Interviewer: The starting design is a nanobody against the UPF0102 protein SAMN02745146_0590 from Cytophagales.

The target sequence is: MASAAHLLGQAGEAAAAAHLIAQGYTIVRRNYRYRRAEVDLIAQHGSKLLVFVEVKARSSAQFGHPEEFVTERKRQLFGLAAEQYQEEVDWQGDIRFDILALLQVADGFRINHFEDAFY

The nanobody starts as: EVQLVESGGGLVQAGGSLRLSCAASGFTSGQVGDGWYRQAPGKQRVVVASIDHLDVNNYANSVKGRFTISRDNAKNTVYLQMNSLKPEDTAVYYCARGTYSNNIVWYSWGQGTQVTVSS

Computed backbone of the complex, before any changes:
Amino acid sequence: MASAAHLLGQAGEAAAAAHLIAQGYTIVRRNYRYRRAEVDLIAQHGSKLLVFVEVKARSSAQFGHPEEFVTERKRQLFGLAAEQYQEEVDWQGDIRFDILALLQVADGFRINHFEDAFY
Amino acid sequence: EVQLVESGGGLVQAGGSLRLSCAASGFTSGQVGDGWYRQAPGKQRVVVASIDHLDVNNYANSVKGRFTISRDNAKNTVYLQMNSLKPEDTAVYYCARGTYSNNIVWYSWGQGTQVTVSS
């Protein structure tokens, strides 16, 4: 079978999107870019919550805190992209920044969803 | 469970075209997306193209501009149109579907179809 890293690199965002859909979100944008910032997924839950999602592949089941996944610069860029997207769609609700960590298992991924993981 | 059956492989001369089909049957709740993978003798299985639930397509660099993935939801079938085929495209081609349940995405694989490109 192909290596874990290879499979994760090609299917990770799709897996994250499917997780969000199964949890009741609608995916409203993928690979949103603004200047140097890139947001892997933008999802909406109902009319009041917009979620900006970072998808991270992990090769180990070892414990890790969500802040270990995102650098200070990444947080700042995420914030800029979030502000721009909110303006583009005239968003009036709340926002949230999430991390979906994907861990390779046998023939798939386990998804750890960290809601409100940084700001 | 989902069952995937590939068809459309065969022998073709360089520069020619083939269209692979992947018919899915069985229960498919929580789809993340579908993909085509290939495995040349003695090498790892690698991704060729993918299409997720939101119709976002991704392609390996070696096939961009030559291959097109598409989906017919009414027939529950995914296609790979392969144009300008090269001997380097010779491989067993597999389709795969990712499905999500209980924070796990797993992949179901077809049995594969041989594509041989002669010079």

How does it sit?

Designer: All structures and binding effects here are computed estimates, unchecked by experiment. Numbering is sequential along each chain, not an antibody scheme.

In the binder's CDR3, N103, V105 and Y107 form backbone hydrogen bonds with target I111, F109 and D107, along a strand and its adjoining loop. Binder Y100 and CDR1 residue V32 lie against an alanine-rich target helix. In CDR2, D52 forms a salt bridge with target R30, which binder L54 also touches.

Interviewer: What does Y to Q at position 100 do?

Designer: The variant is predicted to bind more weakly. The tyrosine rests against target A18, H19, A22 and I111 and hydrogen bonds to H19 and Q23. With glutamine, the binder cannot be placed reliably, so blaming the lost ring packing is only an inference.

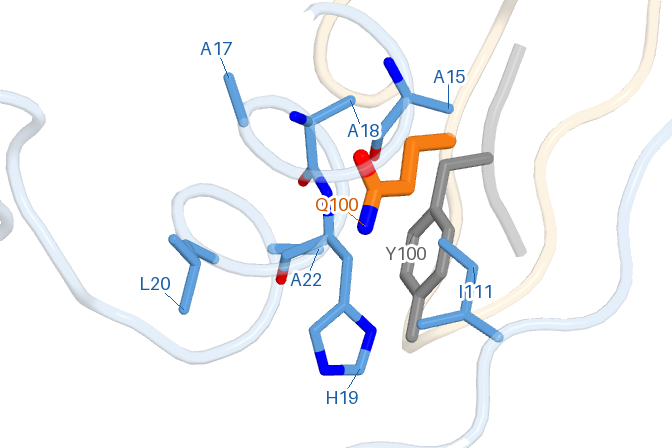
Y (gray) to Q (orange) at position 100, overlaid on the parent pose, with target residues including A18, H19, A22 and I111 in blue. Only one of the repeated predictions is pictured each time, with dashes for its possible hydrogen bonds; the text counts only contacts that most of the models share.

Interviewer: And H to L at position 53, in CDR2?

Designer: It is predicted to bind more tightly and becomes the parent sequence. Histidine only grazes target I21, whereas leucine settles against A18. A nonpolar side chain probably suits this alanine-rich face of the helix.

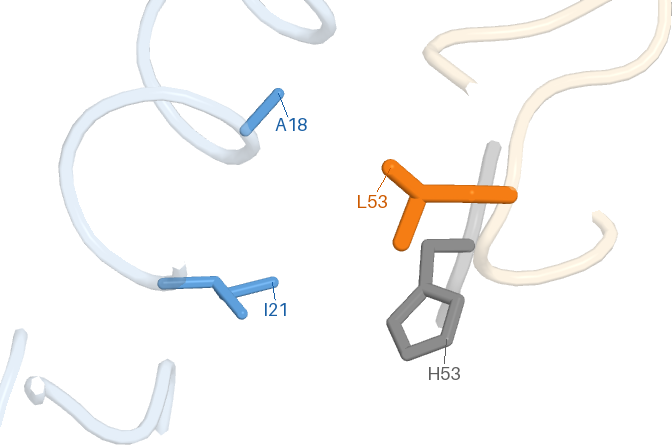
H to L at position 53, with target A18 and I21.

Interviewer: What about W to K at position 106, in CDR3?

Designer: That is superior by the score and is carried forward. Tryptophan leans on target D107, while lysine hardly reaches it, and binder L53 gains contact with target I21. The bulky ring appears dispensable, but so faint a lysine contact is little evidence for charge pairing.

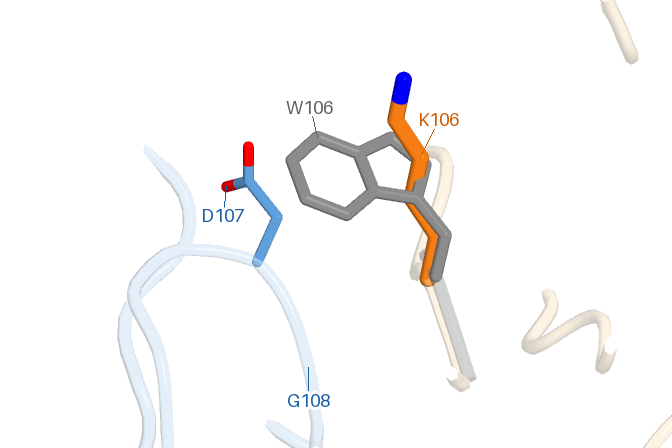
W to K at position 106, with target D107 and G108.

Interviewer: Suppose the charge is reversed, with K to E at position 106?

Designer: Predicted binding is about the same, and lysine stays. Glutamate brushes target D107 and G108, and binder W109 loses its contact with target A2. Since opposite charges fare alike, the earlier gain may owe more to removing tryptophan than to attracting target D107.

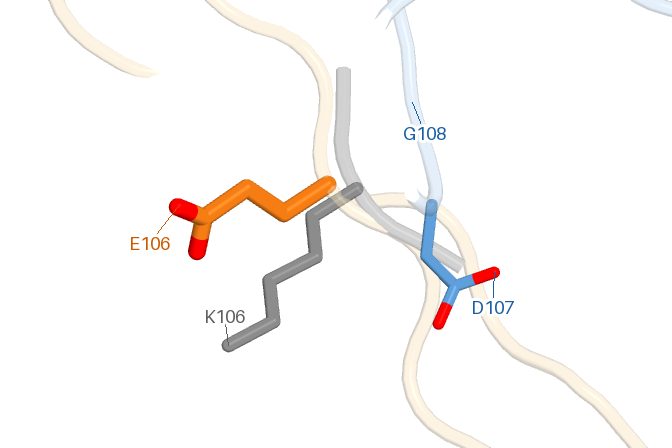
K to E at position 106, with target D107 and G108.

Interviewer: How does N to I at position 57 fare?

Designer: This variant is predicted to bind more tightly and is the new parent sequence. Neither side chain at this CDR2 position keeps contact with the target, although binder D52 now meets target A14. The effect may be indirect, and the contacts do not settle its cause.

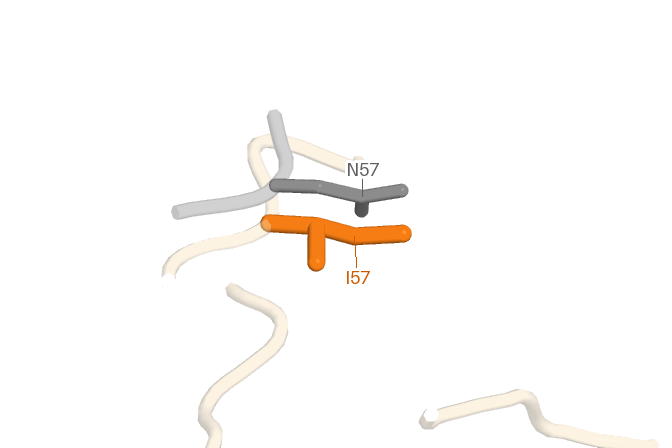
N to I at position 57, with no target residue near enough to draw.

Interviewer: What happens with Y to W at position 100?

Designer: It is far inferior by the score. Tyrosine fits against target A18, H19, A22 and I111, with a hydrogen bond to H19, while the tryptophan variant has no dependable binding arrangement. An aromatic ring alone seems insufficient, so tyrosine's size and hydroxyl may both matter.

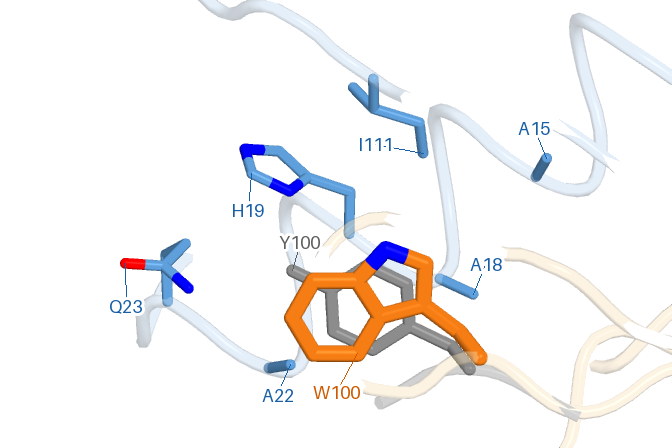
Y to W at position 100, with target residues including A18, H19, A22 and I111.

Interviewer: And L to I at position 54, in CDR2?

Designer: The variant is predicted to bind far more weakly. In the parent sequence, leucine now lies against target I27, but isoleucine only skims R30. Binder L53 also loses target A14, and binder Y100 loses target A18. Isoleucine is similarly nonpolar but branches nearer the backbone, which suggests that shape matters here.

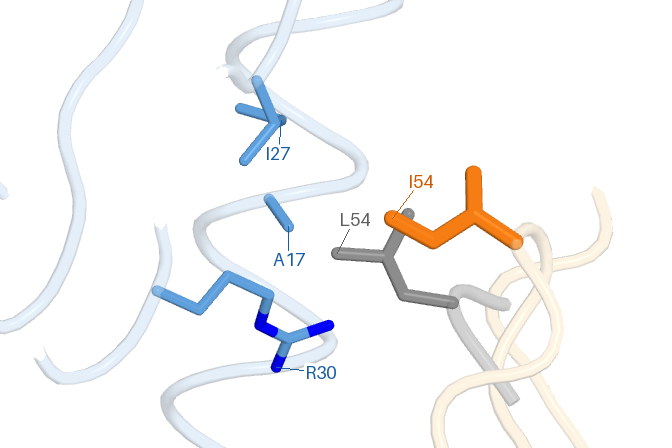
L to I at position 54, with target A17, I27 and R30.

Interviewer: What follows from Y to F at position 107, in CDR3?

Designer: The two are about level by the score, so tyrosine remains. Phenylalanine keeps the backbone hydrogen bond to target D107 and the packing against G108 and F109, and adds target L7 and A11. The hydroxyl appears to contribute little.

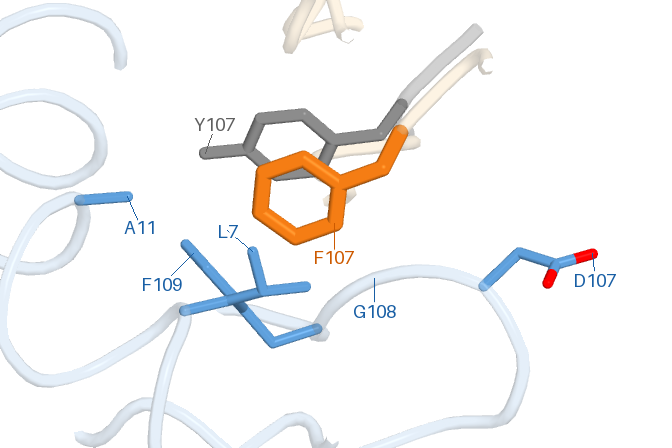
Y to F at position 107, with target L7, A11, D107, G108 and F109.

Interviewer: What about S to G at position 50 together with Y to N at position 100?

Designer: That variant is predicted to bind far more weakly. Binder S50, in CDR2, has no lasting target contact, while Y100 packs between the target's helix and strand. With both replaced, the binder's placement is uncertain. Losing tyrosine is a plausible cause, given the other variants there, but glycine could also loosen CDR2, and the two effects cannot be separated.

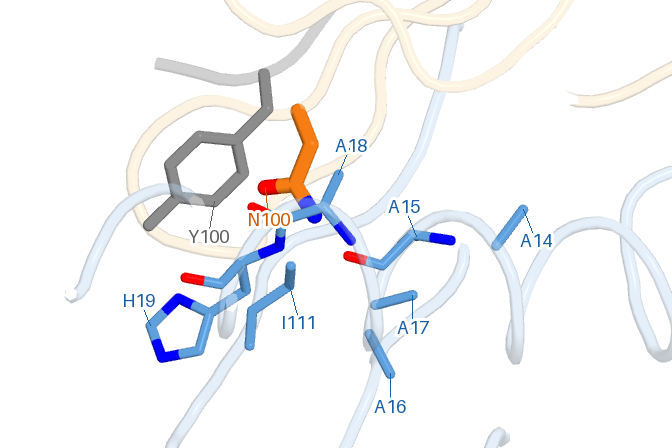
Y to N at position 100, overlaid on the parent pose, with target residues including A15, A18, H19 and I111.

Interviewer: How about L to R at position 54?

Designer: It is far inferior by the score. Leucine sits against target I27, while arginine leaves the complex without a trustworthy arrangement. A long, positive side chain may be unwelcome beside the target's nonpolar I27 and positive R30.

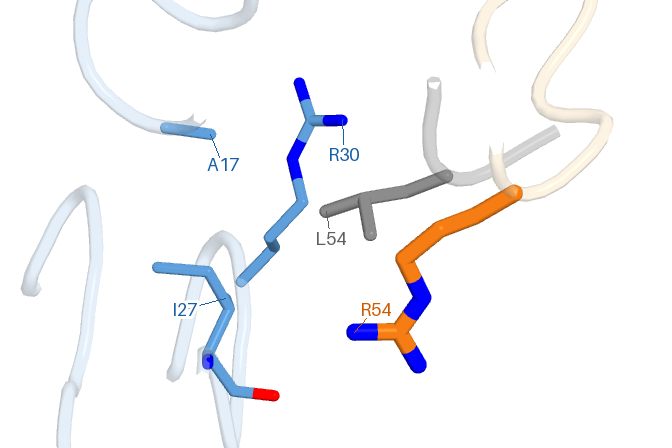
L to R at position 54, overlaid on the parent pose, with target A17, I27 and R30.

Interviewer: And L to K at position 53?

Designer: This one is predicted to bind much more weakly. Leucine covers target A14 and A18, whereas lysine holds no consistent contact. Binder D52 loses target A14 too, though binder L54 picks up target I21. As with histidine, a more polar residue seems a poorer match for these alanines.

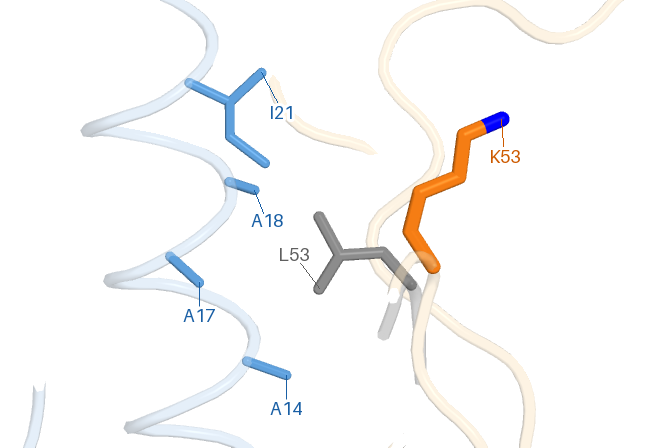
L to K at position 53, with target A14, A17, A18 and I21.

Interviewer: What does N to D at position 58, in CDR2, do?

Designer: Predicted binding is essentially unchanged, and the change is not kept. Asparagine packs against target Q10 and hydrogen bonds to it, while aspartate makes only glancing contact. That hydrogen bond apparently adds little overall.

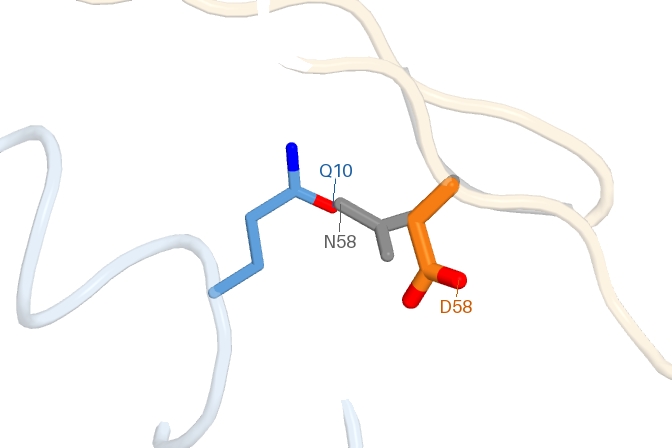
N to D at position 58, with target Q10.

Interviewer: What comes of L to K at position 54?

Designer: The variant is predicted to bind far more weakly. Leucine's contact with target I27 disappears, lysine finds no stable partner, and the binder shifts. Binder V32, D52 and L53 all lose target A14, although binder K106 gains contact with target D107. Taken with isoleucine and arginine, this suggests that leucine's particular fit helps seat CDR2.

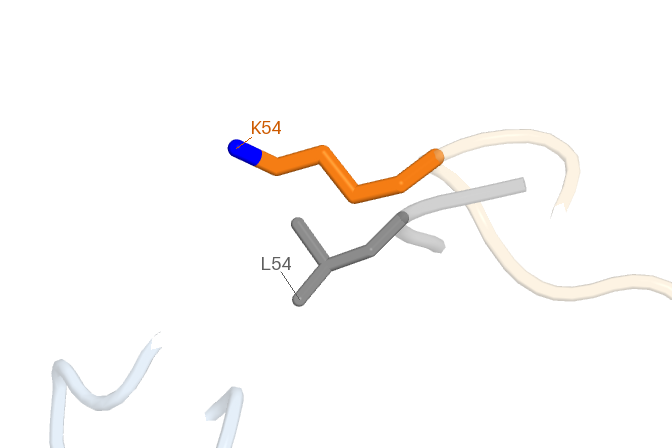
L to K at position 54, with the parent binder overlaid on the new pose and no target residue near enough to draw.

Interviewer: What about Q to Y at position 31 together with N to H at position 58?

Designer: The pair is superior by the score, and both changes enter the parent sequence. In CDR1, Q31 has no persistent target contact, while tyrosine lightly touches target A18. Histidine at 58 still lies against target Q10, without asparagine's hydrogen bond, and binder Y107 gains target L7. Added packing may help, but neither change can be credited alone.

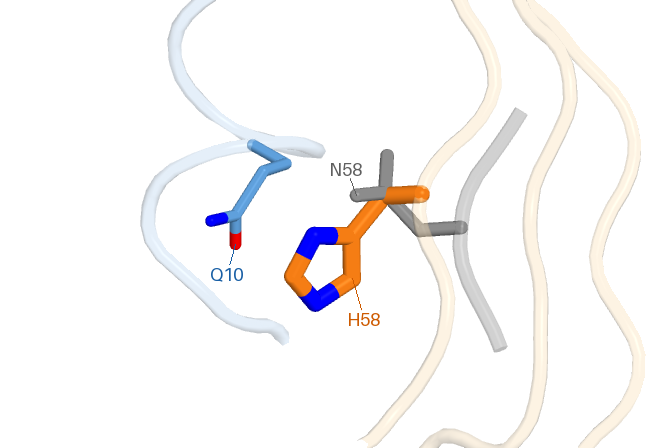
N to H at position 58, with target Q10.

Interviewer: How does K to R at position 106 compare?

Designer: It is about equal by the score, so lysine is retained. Lysine grazes target D107, and arginine grazes both D107 and G108. This fits a peripheral position that accepts several flexible, charged side chains.

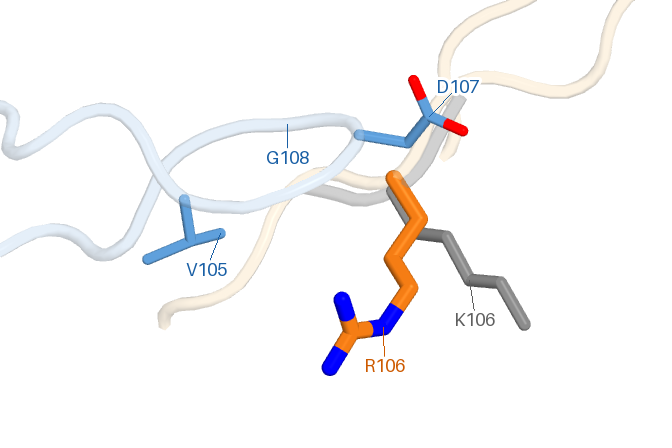
K to R at position 106, with target V105, D107 and G108.

Interviewer: And I to T at position 104, in CDR3?

Designer: It is predicted to bind about as tightly, and isoleucine stays. Both residues make only marginal contact with target F109, which may be why a smaller, more polar side chain is tolerated.

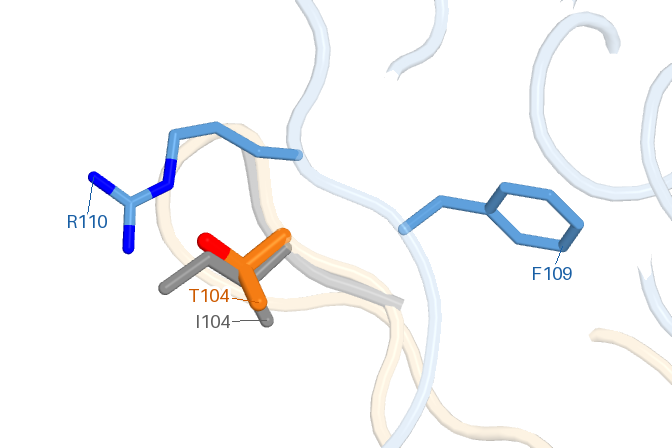
I to T at position 104, with target F109 and R110.

Interviewer: Which design is best overall?

Designer: It carries Q to Y at position 31, H to L at 53, N to I at 57, N to H at 58 and W to K at 106. It is predicted to bind far more tightly than the start, with a confidently modeled interface.

Its sequence is: EVQLVESGGGLVQAGGSLRLSCAASGFTSGYVGDGWYRQAPGKQRVVVASIDLLDVIHYANSVKGRFTISRDNAKNTVYLQMNSLKPEDTAVYYCARGTYSNNIVKYSWGQGTQVTVSS

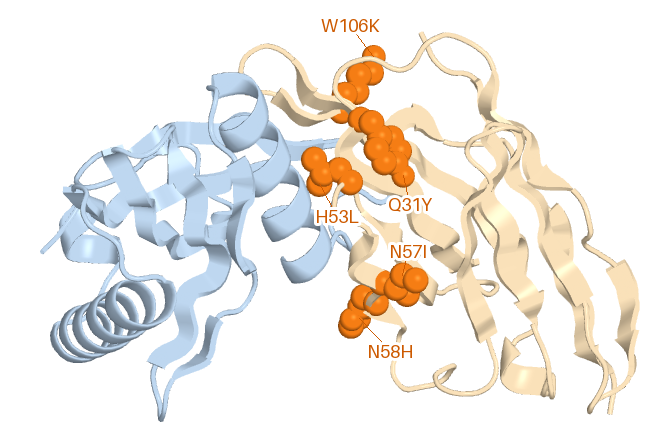
The whole final complex, with the target pale blue, the binder pale orange and side chains that differ from the start as orange spheres.

Interviewer: So what does this target want from a binder?

Designer: The predictions favor close nonpolar packing on its helix and backbone pairing along its strand. In CDR3, they favor tyrosine at 100, against target A18, H19, A22 and I111. Binder N103, V105 and Y107 supply the backbone hydrogen bonds, and phenylalanine serves about as well at 107. In CDR2, they favor leucine at 53, over target A14, A17 and A18, and leucine at 54, against target I27 and R30, beside the salt bridge from binder D52.

There is more freedom at binder positions 58 and 104, and 106 accepts either charge in preference to tryptophan. Isoleucine at 57 is favored without steady target contact, and Y31 and H58 are supported only as a pair. The predictions argue against lysine at 53, against lysine, arginine or even isoleucine at 54, and against trading Y100 for a smaller amide or a larger ring.